Designing a minibinder against a MoaD/ThiS family protein

This site asks a binder to cover exposed aromatic side chains on a beta sheet, accommodate the charged groups around them, and meet a glycine-rich tail that offers little besides backbone. The target was a MoaD/ThiS family protein from Chloroflexota, or possibly one domain of it, and the binder was a 94-residue miniprotein.

Target sequence: MKVNFYATLRDIAGGKTVEIPIEHGVTAKEVLQAIITQFPAMEKELLNEDGRLYGHVHFFINGRDVQFTENDFDTMIMPDDEISVFPAVGGG

Starting binder: NMTKKGILSMLKQMREAIRKRLKKGEELSDRQIEVMADLAEFIKENISGRDFSLPNLDKIKSLLKILIFLLESEKINKEEVLKVLDEIEEEVRQ

A model of the two together, with the target as the first chain:
């Protein structure tokens, strides 16, 4: 599964578009966990103490921010979905 | 395609970061500039006529181009950036 990382996340990932070793037909939450497994340094950039995404971090599925979807992080990722992840703007 | 709520959330985050630096008399960090410019470009690339009239969409895209231009300046005018962010928000809320 391909994931696009933006801004300073690219430095952690070693590139903008990175292959994450996870099957399709999983939830956005499972993709997020797989990202953290592959890049442990992203945990403190993306997740709060509760293990949930910071409110100022953006996880997009086909340009739509997952936090504003009906199913939130339970949203299923389909084979053709494009995933993009942004860090918080430093002051947020 | 992006939602109005998603765009407004990103604009709010940028405003908060800029207002914080303005109050302290500080410059935006290179990291903040990079995140804001990437977000502005991402919004511009993903906004569509599904949620906006054509004139409204064209205006938002034009304002996003101005925002990116301001963020690419050697010295960033934080007040002008805030003004452009306000204009974008105003268009998005219509």
């Amino acid at each position: 599964m391909k994931v696009n990382f933006y801004a300073t996340l690219r430095d952690i990932a070693g590139g903008k578009t990175v292959e994450i070793p996870i099957e399709h037909g999983v939830t956005a939450k499972e993709v997020l966990q797989a990202i953290i497994t592959q890049f442990p340094a992203m945990e403190k950039e993306l997740l709060n103490e509760d293990g949930r995404l910071y409110g100022h971090v953006h996880f997009f599925i086909n340009g739509r921010d997952v936090q504003f979807t009906e199913n939130d992080f339970d949203t299923m990722i389909m084979p053709d979905d494009e995933i993009s992840v942004f860090p918080a703007v430093g002051g947020g | 395609n992006m939602t109005k709520k998603g765009i407004l959330s990103m604009l709010k985050q940028m405003r908060e970061a800029i207002r914080k630096r303005l109050k302290k008399g500080e410059e935006l960090s290179d990291r903040q500039i990079e995140v804001m410019a990437d977000l502005a470009e991402f919004i511009k690339e993903n906004i569509s006529g599904r949620d906006f009239s054509l004139p409204n969409l064209d205006k938002i895209k034009s304002l996003l181009k101005i925002l990116i231009f301001l963020l690419e300046s050697e010295k960033i005018n934080k007040e002008e950036v805030l003004k452009v962010l306000d204009e974008i928000e105003e268009e998005v809320r219509q």

Binder helix 1 lay along the target's His58, Phe60 and Phe68, while helix 2 reached the target's Tyr6, Ala7, Arg10 and Phe86. Both met Val89 in the target's tail. Every structure and binding outcome here was computed, and none was measured in an experiment. Each mutant was made from and compared with the current lead, which at first was the starting binder.

1. L39M changed a helix 2 leucine that rested against the target's Phe86. The mutant was predicted to bind more tightly and became the current lead. Met39 kept that contact and reached the target's Val89, while binder Met10 gained contact with Phe86 and binder Ala17 with Val89. A longer, unbranched side chain probably let this hydrophobic cluster settle more closely.

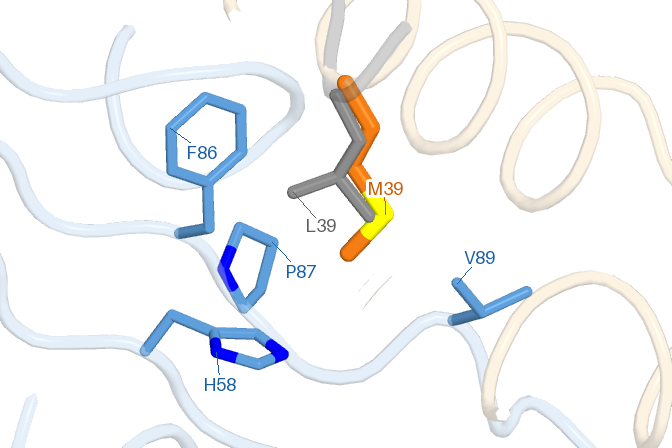
L39M near the target's His58, Phe86, Pro87 and Val89, with the old side chain gray, the new one orange and target residues blue. In every panel, a dashed line is a polar contact in that particular model; the text follows the consensus of the predictions, so the two can differ.

2. Q13Y replaced a helix 1 glutamine that hydrogen-bonded to the target's His58 and to the backbone of His56 and Val89, and also touched Ala88. Predicted binding was sharply reduced, and the mutant could not be placed reliably on the target. There were thus no new contacts to interpret, though a rigid ring may have been too bulky for this space.

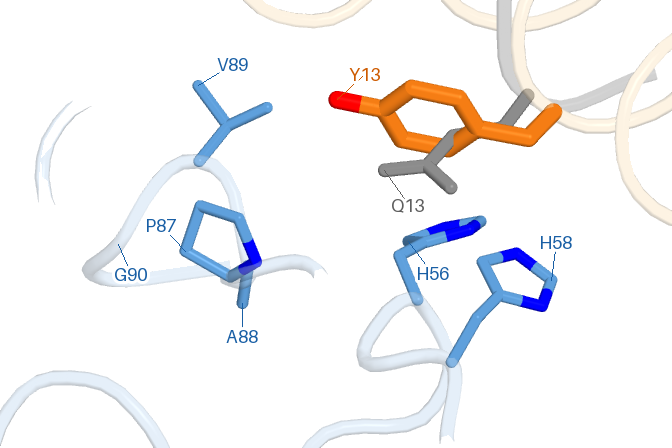
Q13Y with the target's His56, His58 and Pro87 through Gly90.

3. S9N+E16W altered two helix 1 positions: Ser9 lay against the target's Phe68, and Glu16 only grazed its His56. Predicted binding was essentially unchanged, so neither mutation was kept. Asn9 still met Phe68, and Trp16 found no lasting partner, which suggests that its large ring added little buried surface.

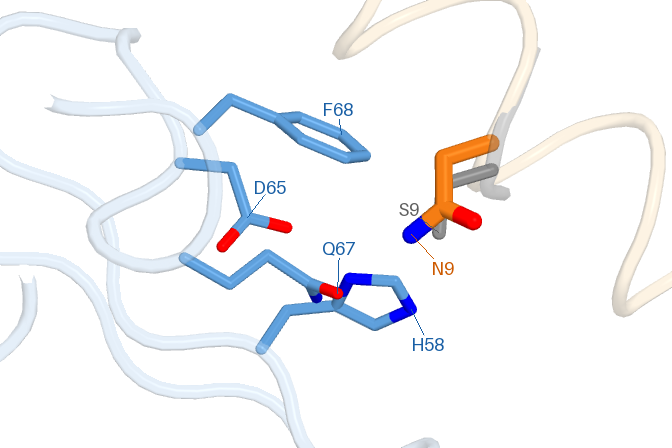
S9N with the target's His58, Asp65, Gln67 and Phe68.

4. K20R+R21N lay further along helix 1, where Lys20 brushed the target's Gly92 and Arg21 its Gly91. The mutant came out about level in the prediction and was set aside. Arg20 skimmed the target's Gly90 and Gly91, Asn21 made no persistent contact, and binder Gln13 lost touch with the target's Ala88. The presumably mobile tip of the tail seemed to offer these side chains little to hold.

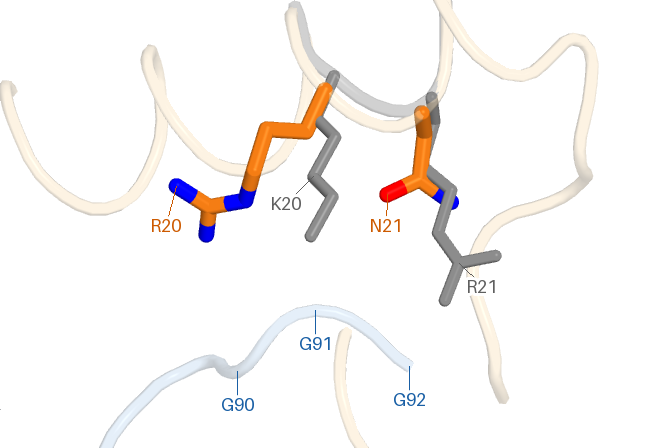
K20R+R21N beside the target's Gly90, Gly91 and Gly92.

5. R31M+D38L removed two charges from helix 2. Arg31 had touched the target's Thr8, formed a salt bridge with Glu45 and hydrogen-bonded to the backbone of Ala88 and Val89. Asp38 had contacted the target's Tyr6, hydrogen-bonded to the Ala7 backbone and paired with Arg10. The predicted effect was strongly negative. Met31 touched only Thr8 and Leu38 only Ala7, while binder Glu34 lost its salt bridge to Arg10 and binder Val35 its contact with Ala7. Losing these polar bonds was the likely cost, but this mutant could not show which mutation mattered more.

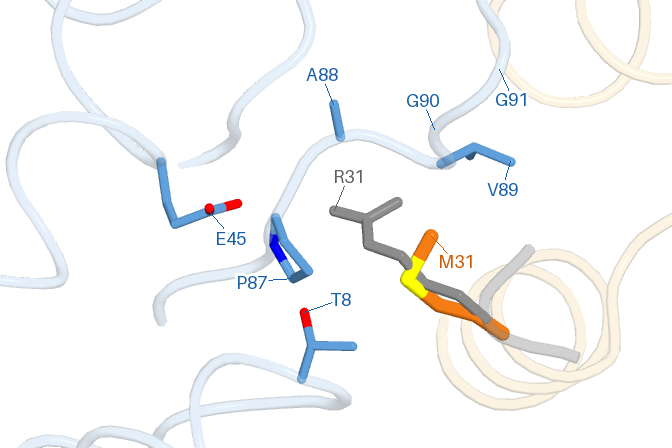
R31M with the target's Thr8, Glu45 and Pro87 through Gly91.

6. M2E put an acid at the start of helix 1, where methionine had leaned on the target's Phe60. The mutant came out ahead in the prediction and became the current lead. Glu2 lay instead against the target's Arg64, Phe68 and Thr69, and binder Thr3 gained a hydrogen bond to the target's Gly63 backbone. Glutamate may have suited both the helix's amino end and the nearby arginine, although no salt bridge appeared.

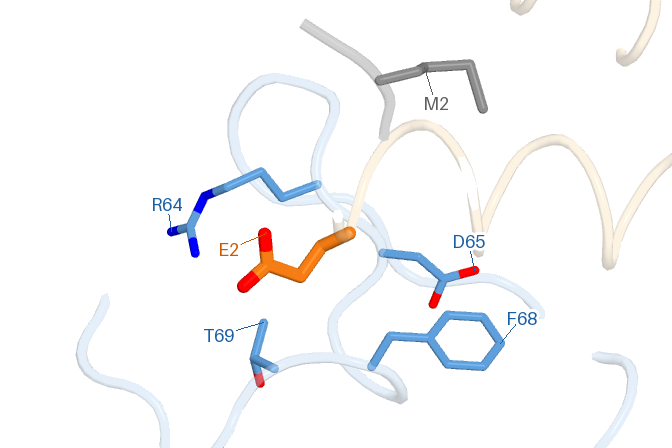
M2E with the target's Arg64, Asp65, Phe68 and Thr69, the old binder being laid onto the new pose.

7. M10F introduced a ring where a helix 1 methionine nestled among the target's His58, Phe60 and Phe86. This mutant was predicted to bind more weakly and was dropped. Phe10 touched the same residues, so the contacts did not explain the loss. Flexible methionine may simply have fitted between the rings better.

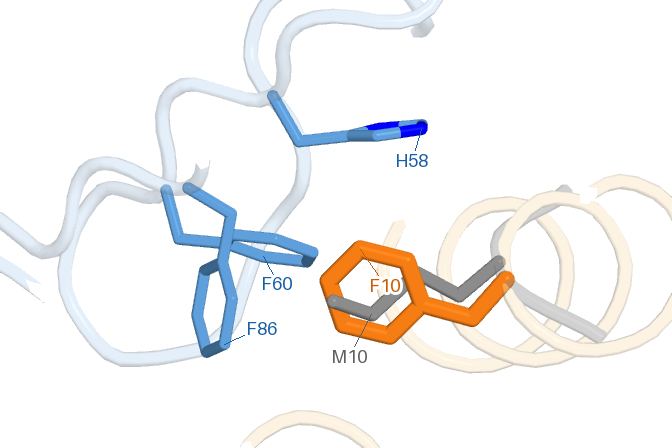
M10F among the target's His58, Phe60 and Phe86.

8. A17G removed the helix 1 methyl group that touched the target's Val89. Predicted binding was reduced. Gly17 had no stable contact, and a new one between binder Thr3 and the target's Gly63 did not compensate. Both the lost hydrophobic contact and glycine's tendency to loosen helices could have contributed.

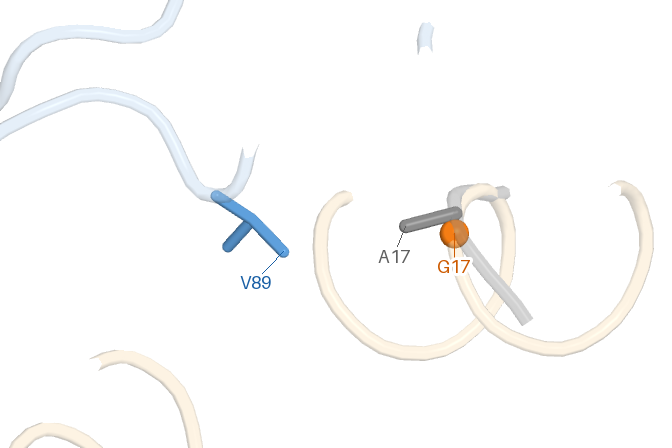
A17G beside the target's Val89.

9. E34K+D38V changed both helix 2 acids that paired with the target's Arg10. Glu34 also touched the target's Ala7, while Asp38 met Tyr6 and hydrogen-bonded to the Ala7 backbone. The mutant fell far behind in the prediction. Lys34 had no regular partner and Val38 retained only Tyr6, although binder Gln32 gained a hydrogen bond to the target's Gly90 backbone. Leaving Arg10 without either acid, and with a positive charge nearby, probably did the damage.

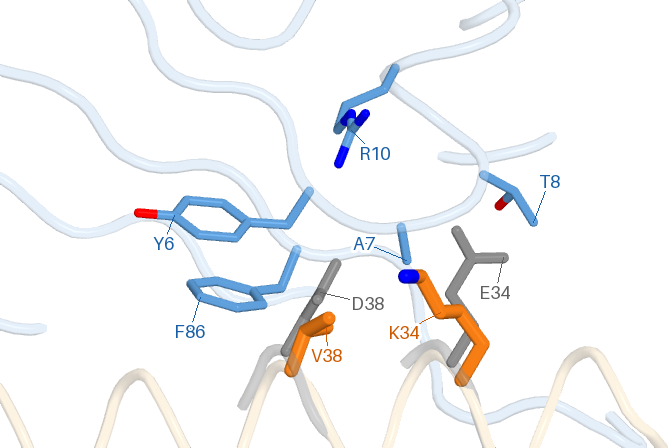
E34K+D38V with the target's Tyr6, Ala7, Thr8, Arg10 and Phe86.

10. Q13A shortened the helix 1 glutamine that hydrogen-bonded to the backbone of the target's His56 and Val89 and touched Ala88. Predicted binding stayed about the same, and the current lead was retained. Ala13 touched only His56, but new hydrogen bonds joined binder Glu2 to target Asp65, binder Ser9 to target His58, and binder Asn46 to target Gly63. These may have offset the lost bonds.

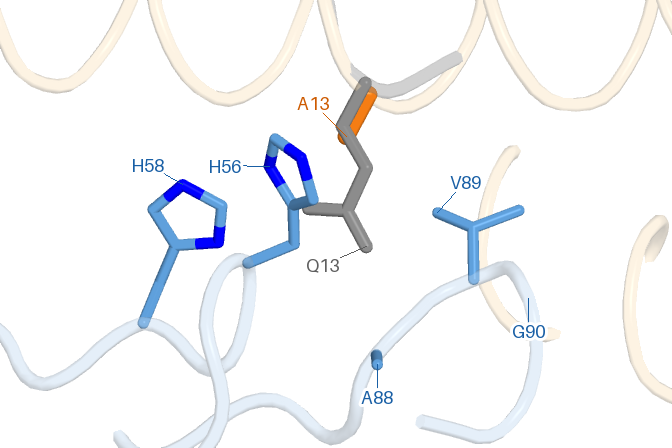
Q13A with the target's His56, His58, Ala88, Val89 and Gly90.

11. Q13T placed a short, branched polar residue at the same position, in place of glutamine's backbone bonds to the target's His56 and Val89. The predicted effect was negative. Thr13 touched both residues and hydrogen-bonded to the target's His58. Binder Arg31 also gained contacts with the target's Gly91 and Gly92, and binder Asn46 with Gly63. Since alanine had been tolerated without the backbone bonds, threonine's branched shape or weaker helix preference was the likelier problem.

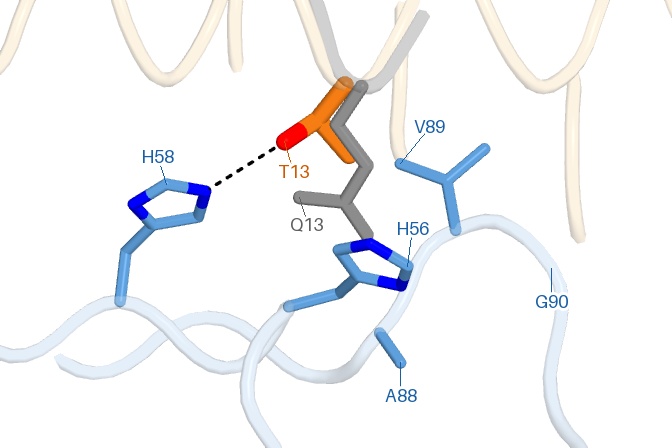
Q13T with the target's His56, His58, Ala88, Val89 and Gly90.

12. R31I replaced the helix 2 arginine that touched the target's Thr8 and bonded to Glu45 and the backbone of Ala88 and Val89. The prediction showed no clear change, and the mutation was not kept. Ile31 touched only Thr8, so arginine's polar bonds appeared dispensable. This pointed toward D38L as the main liability in mutant 5, without proving it.

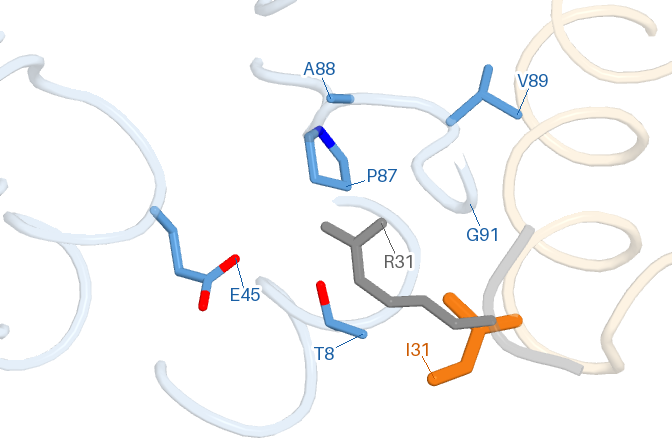
R31I with the target's Thr8, Glu45, Pro87, Ala88, Val89 and Gly91.

13. R31Y+F42W changed two helix 2 residues: Arg31, with its contacts to the target's Thr8, Glu45 and tail, and Phe42, which sat against the target's Phe60, Ser84 and Phe86. Predicted binding was improved, making this the current lead. Tyr31 lay along the target's Thr8, Val89, Gly91 and Gly92 and hydrogen-bonded to the Ala88 backbone. Trp42 kept Phe60 and Phe86, left Ser84, and reached the target's Tyr6 and Gly63. Binder Glu2 gained a backbone hydrogen bond with the target's Asp65, and binder Thr3 a contact with Gly63. Broad rings plausibly covered the tail and sheet better, but neither mutation could be credited alone.

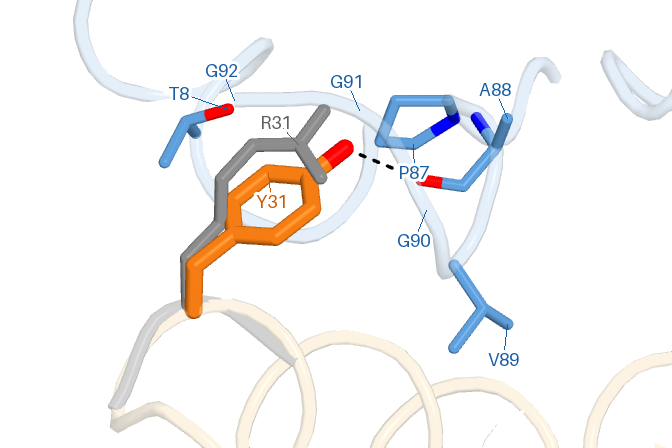
R31Y with the target's Thr8 and Pro87 through Gly92.

14. K5R exchanged a helix 1 lysine lying against the target's Phe68 for another long, positive residue. Predicted binding was practically unchanged, and lysine stayed. Arg5 made the same contact, suggesting that either side chain could cover this ring.

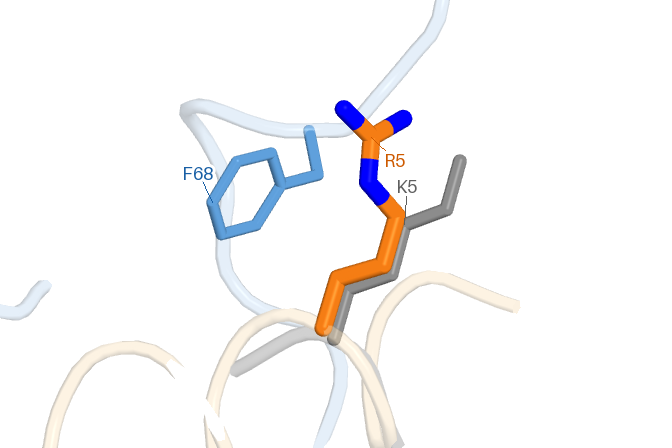
K5R beside the target's Phe68.

15. G6S added a side chain to a helix 1 glycine that only lightly touched the target's His58, Phe60, Asp65 and Phe68. The mutant was predicted to bind far worse. Ser6 remained in faint contact with all but His58, while binder Glu2 lost its bond to Asp65 and its contacts with the target's Phe68 and Thr69. Binder Tyr31 gained some contact with the target's Ala88. Glycine probably allowed a close approach of the helix that even serine obstructed.

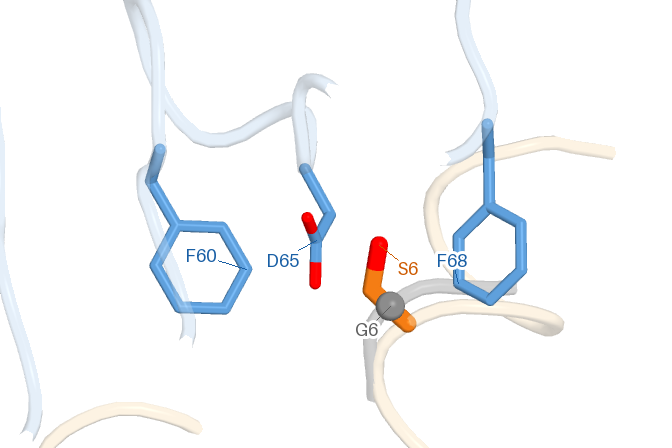
G6S with the target's Phe60, Asp65 and Phe68.

16. G49K placed a positive charge in a binder loop, at a position with no consistent target contact. The mutant came out roughly even in the prediction and was not adopted. Lys49 and binder Arg50 both formed salt bridges with the target's Glu82, and Arg50 also touched the target's Asn62. Such peripheral ion pairs may barely repay the cost of displacing water.

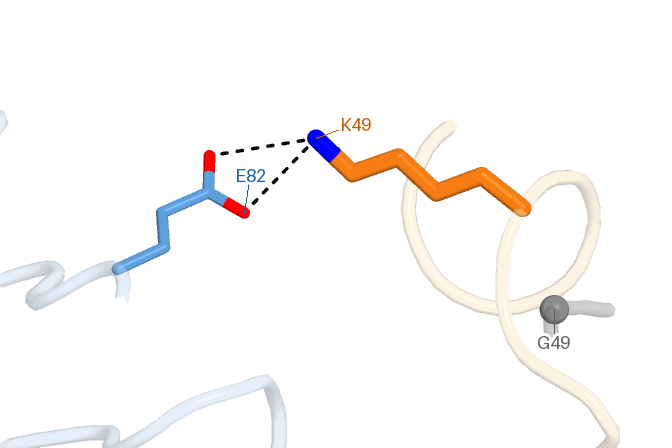
G49K beside the target's Glu82.

17. K5R+G6S combined two helix 1 mutations, at the lysine against the target's Phe68 and the glycine skimming His58, Phe60, Asp65 and Phe68. Predicted binding was greatly reduced. Arg5 kept Phe68 and Ser6 pressed against Phe60. Binder Glu2 gained a salt bridge with the target's Arg64 but lost Asp65 and Thr69, and binder Thr3 lost its hydrogen bond to the target's Gly63. The single mutants implicated serine, which again appeared to displace the start of the helix.

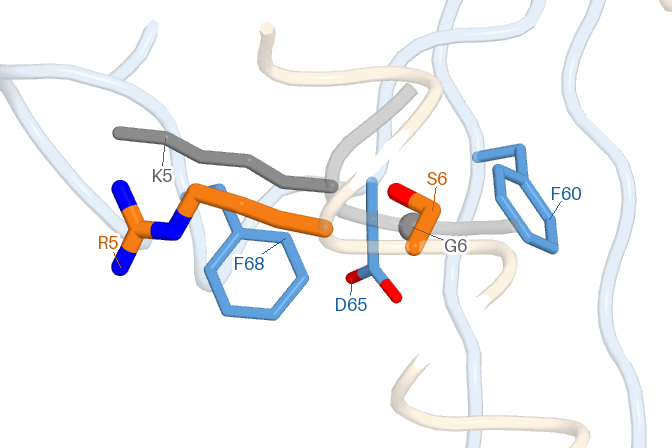
K5R+G6S with the target's Phe60, Asp65 and Phe68.

18. D38E lengthened the helix 2 acid that touched the target's Tyr6, hydrogen-bonded to the Ala7 backbone and paired with Arg10. The mutant came out behind in the prediction. Glu38 preserved all these interactions, leaving no obvious cause. Its extra methylene may have made the same bonds more strained or more costly to hold in place.

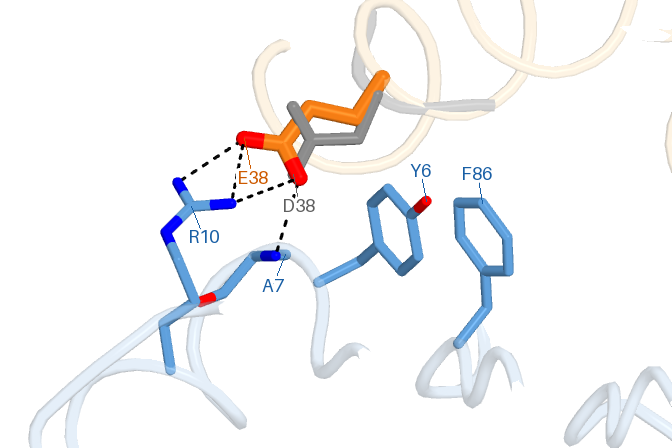
D38E with the target's Tyr6, Ala7, Arg10 and Phe86.

19. A17V enlarged the helix 1 alanine touching the target's Val89. The predicted effect was neutral, so alanine remained. Val17 touched the same residue and no other. Together with A17G, this suggested that a methyl group was useful here and sufficient.

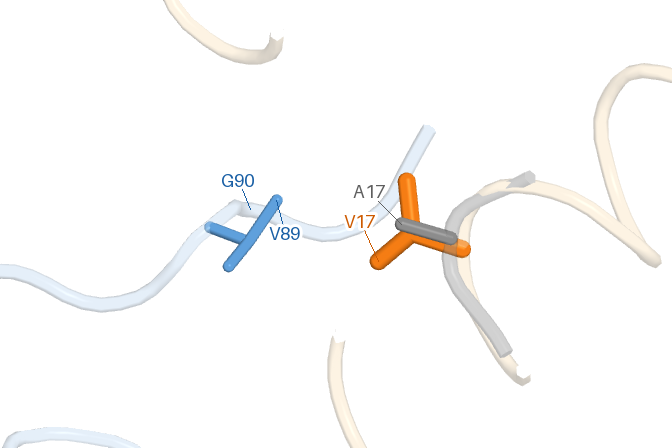
A17V with the target's Val89 and Gly90.

The best design overall was mutant 13, carrying M2E+R31Y+L39M+F42W. It was predicted to bind much more tightly than the starting binder, with a confidently modelled interface.

Final binder: NETKKGILSMLKQMREAIRKRLKKGEELSDYQIEVMADMAEWIKENISGRDFSLPNLDKIKSLLKILIFLLESEKINKEEVLKVLDEIEEEVRQ

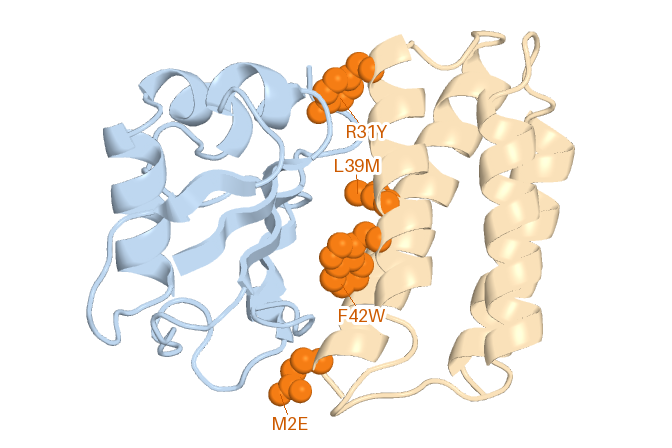
The final complex, with the target pale blue, the binder pale orange and side chains that differ from the start as orange spheres.

For this target, the predictions favored a flexible hydrophobic core with aromatic residues at its edges. Binder Met10 and Met39 covered the target's Phe86, with Met10 also meeting His58 and Phe60, and Met39 joining binder Ala17, Val35 and Met36 around the target's Val89. Binder Tyr31 against the tail and Trp42 against the sheet were favored as a pair. The preferred polar anchor was binder Asp38, whose short acid met the target's Arg10 and Ala7 backbone. At the start of helix 1, the predictions favored Glu2 beside the target's Arg64 loop and Gly6 for close approach, with glutamine or alanine at binder position 13.

The predictions argued against even a small side chain like serine at binder position 6, phenylalanine at 10, tyrosine or threonine at 13, glycine at 17, and lengthening Asp38 or stripping the acids that faced the target's Arg10. Peripheral salt bridges and extra bulk at the margins brought no predicted gain.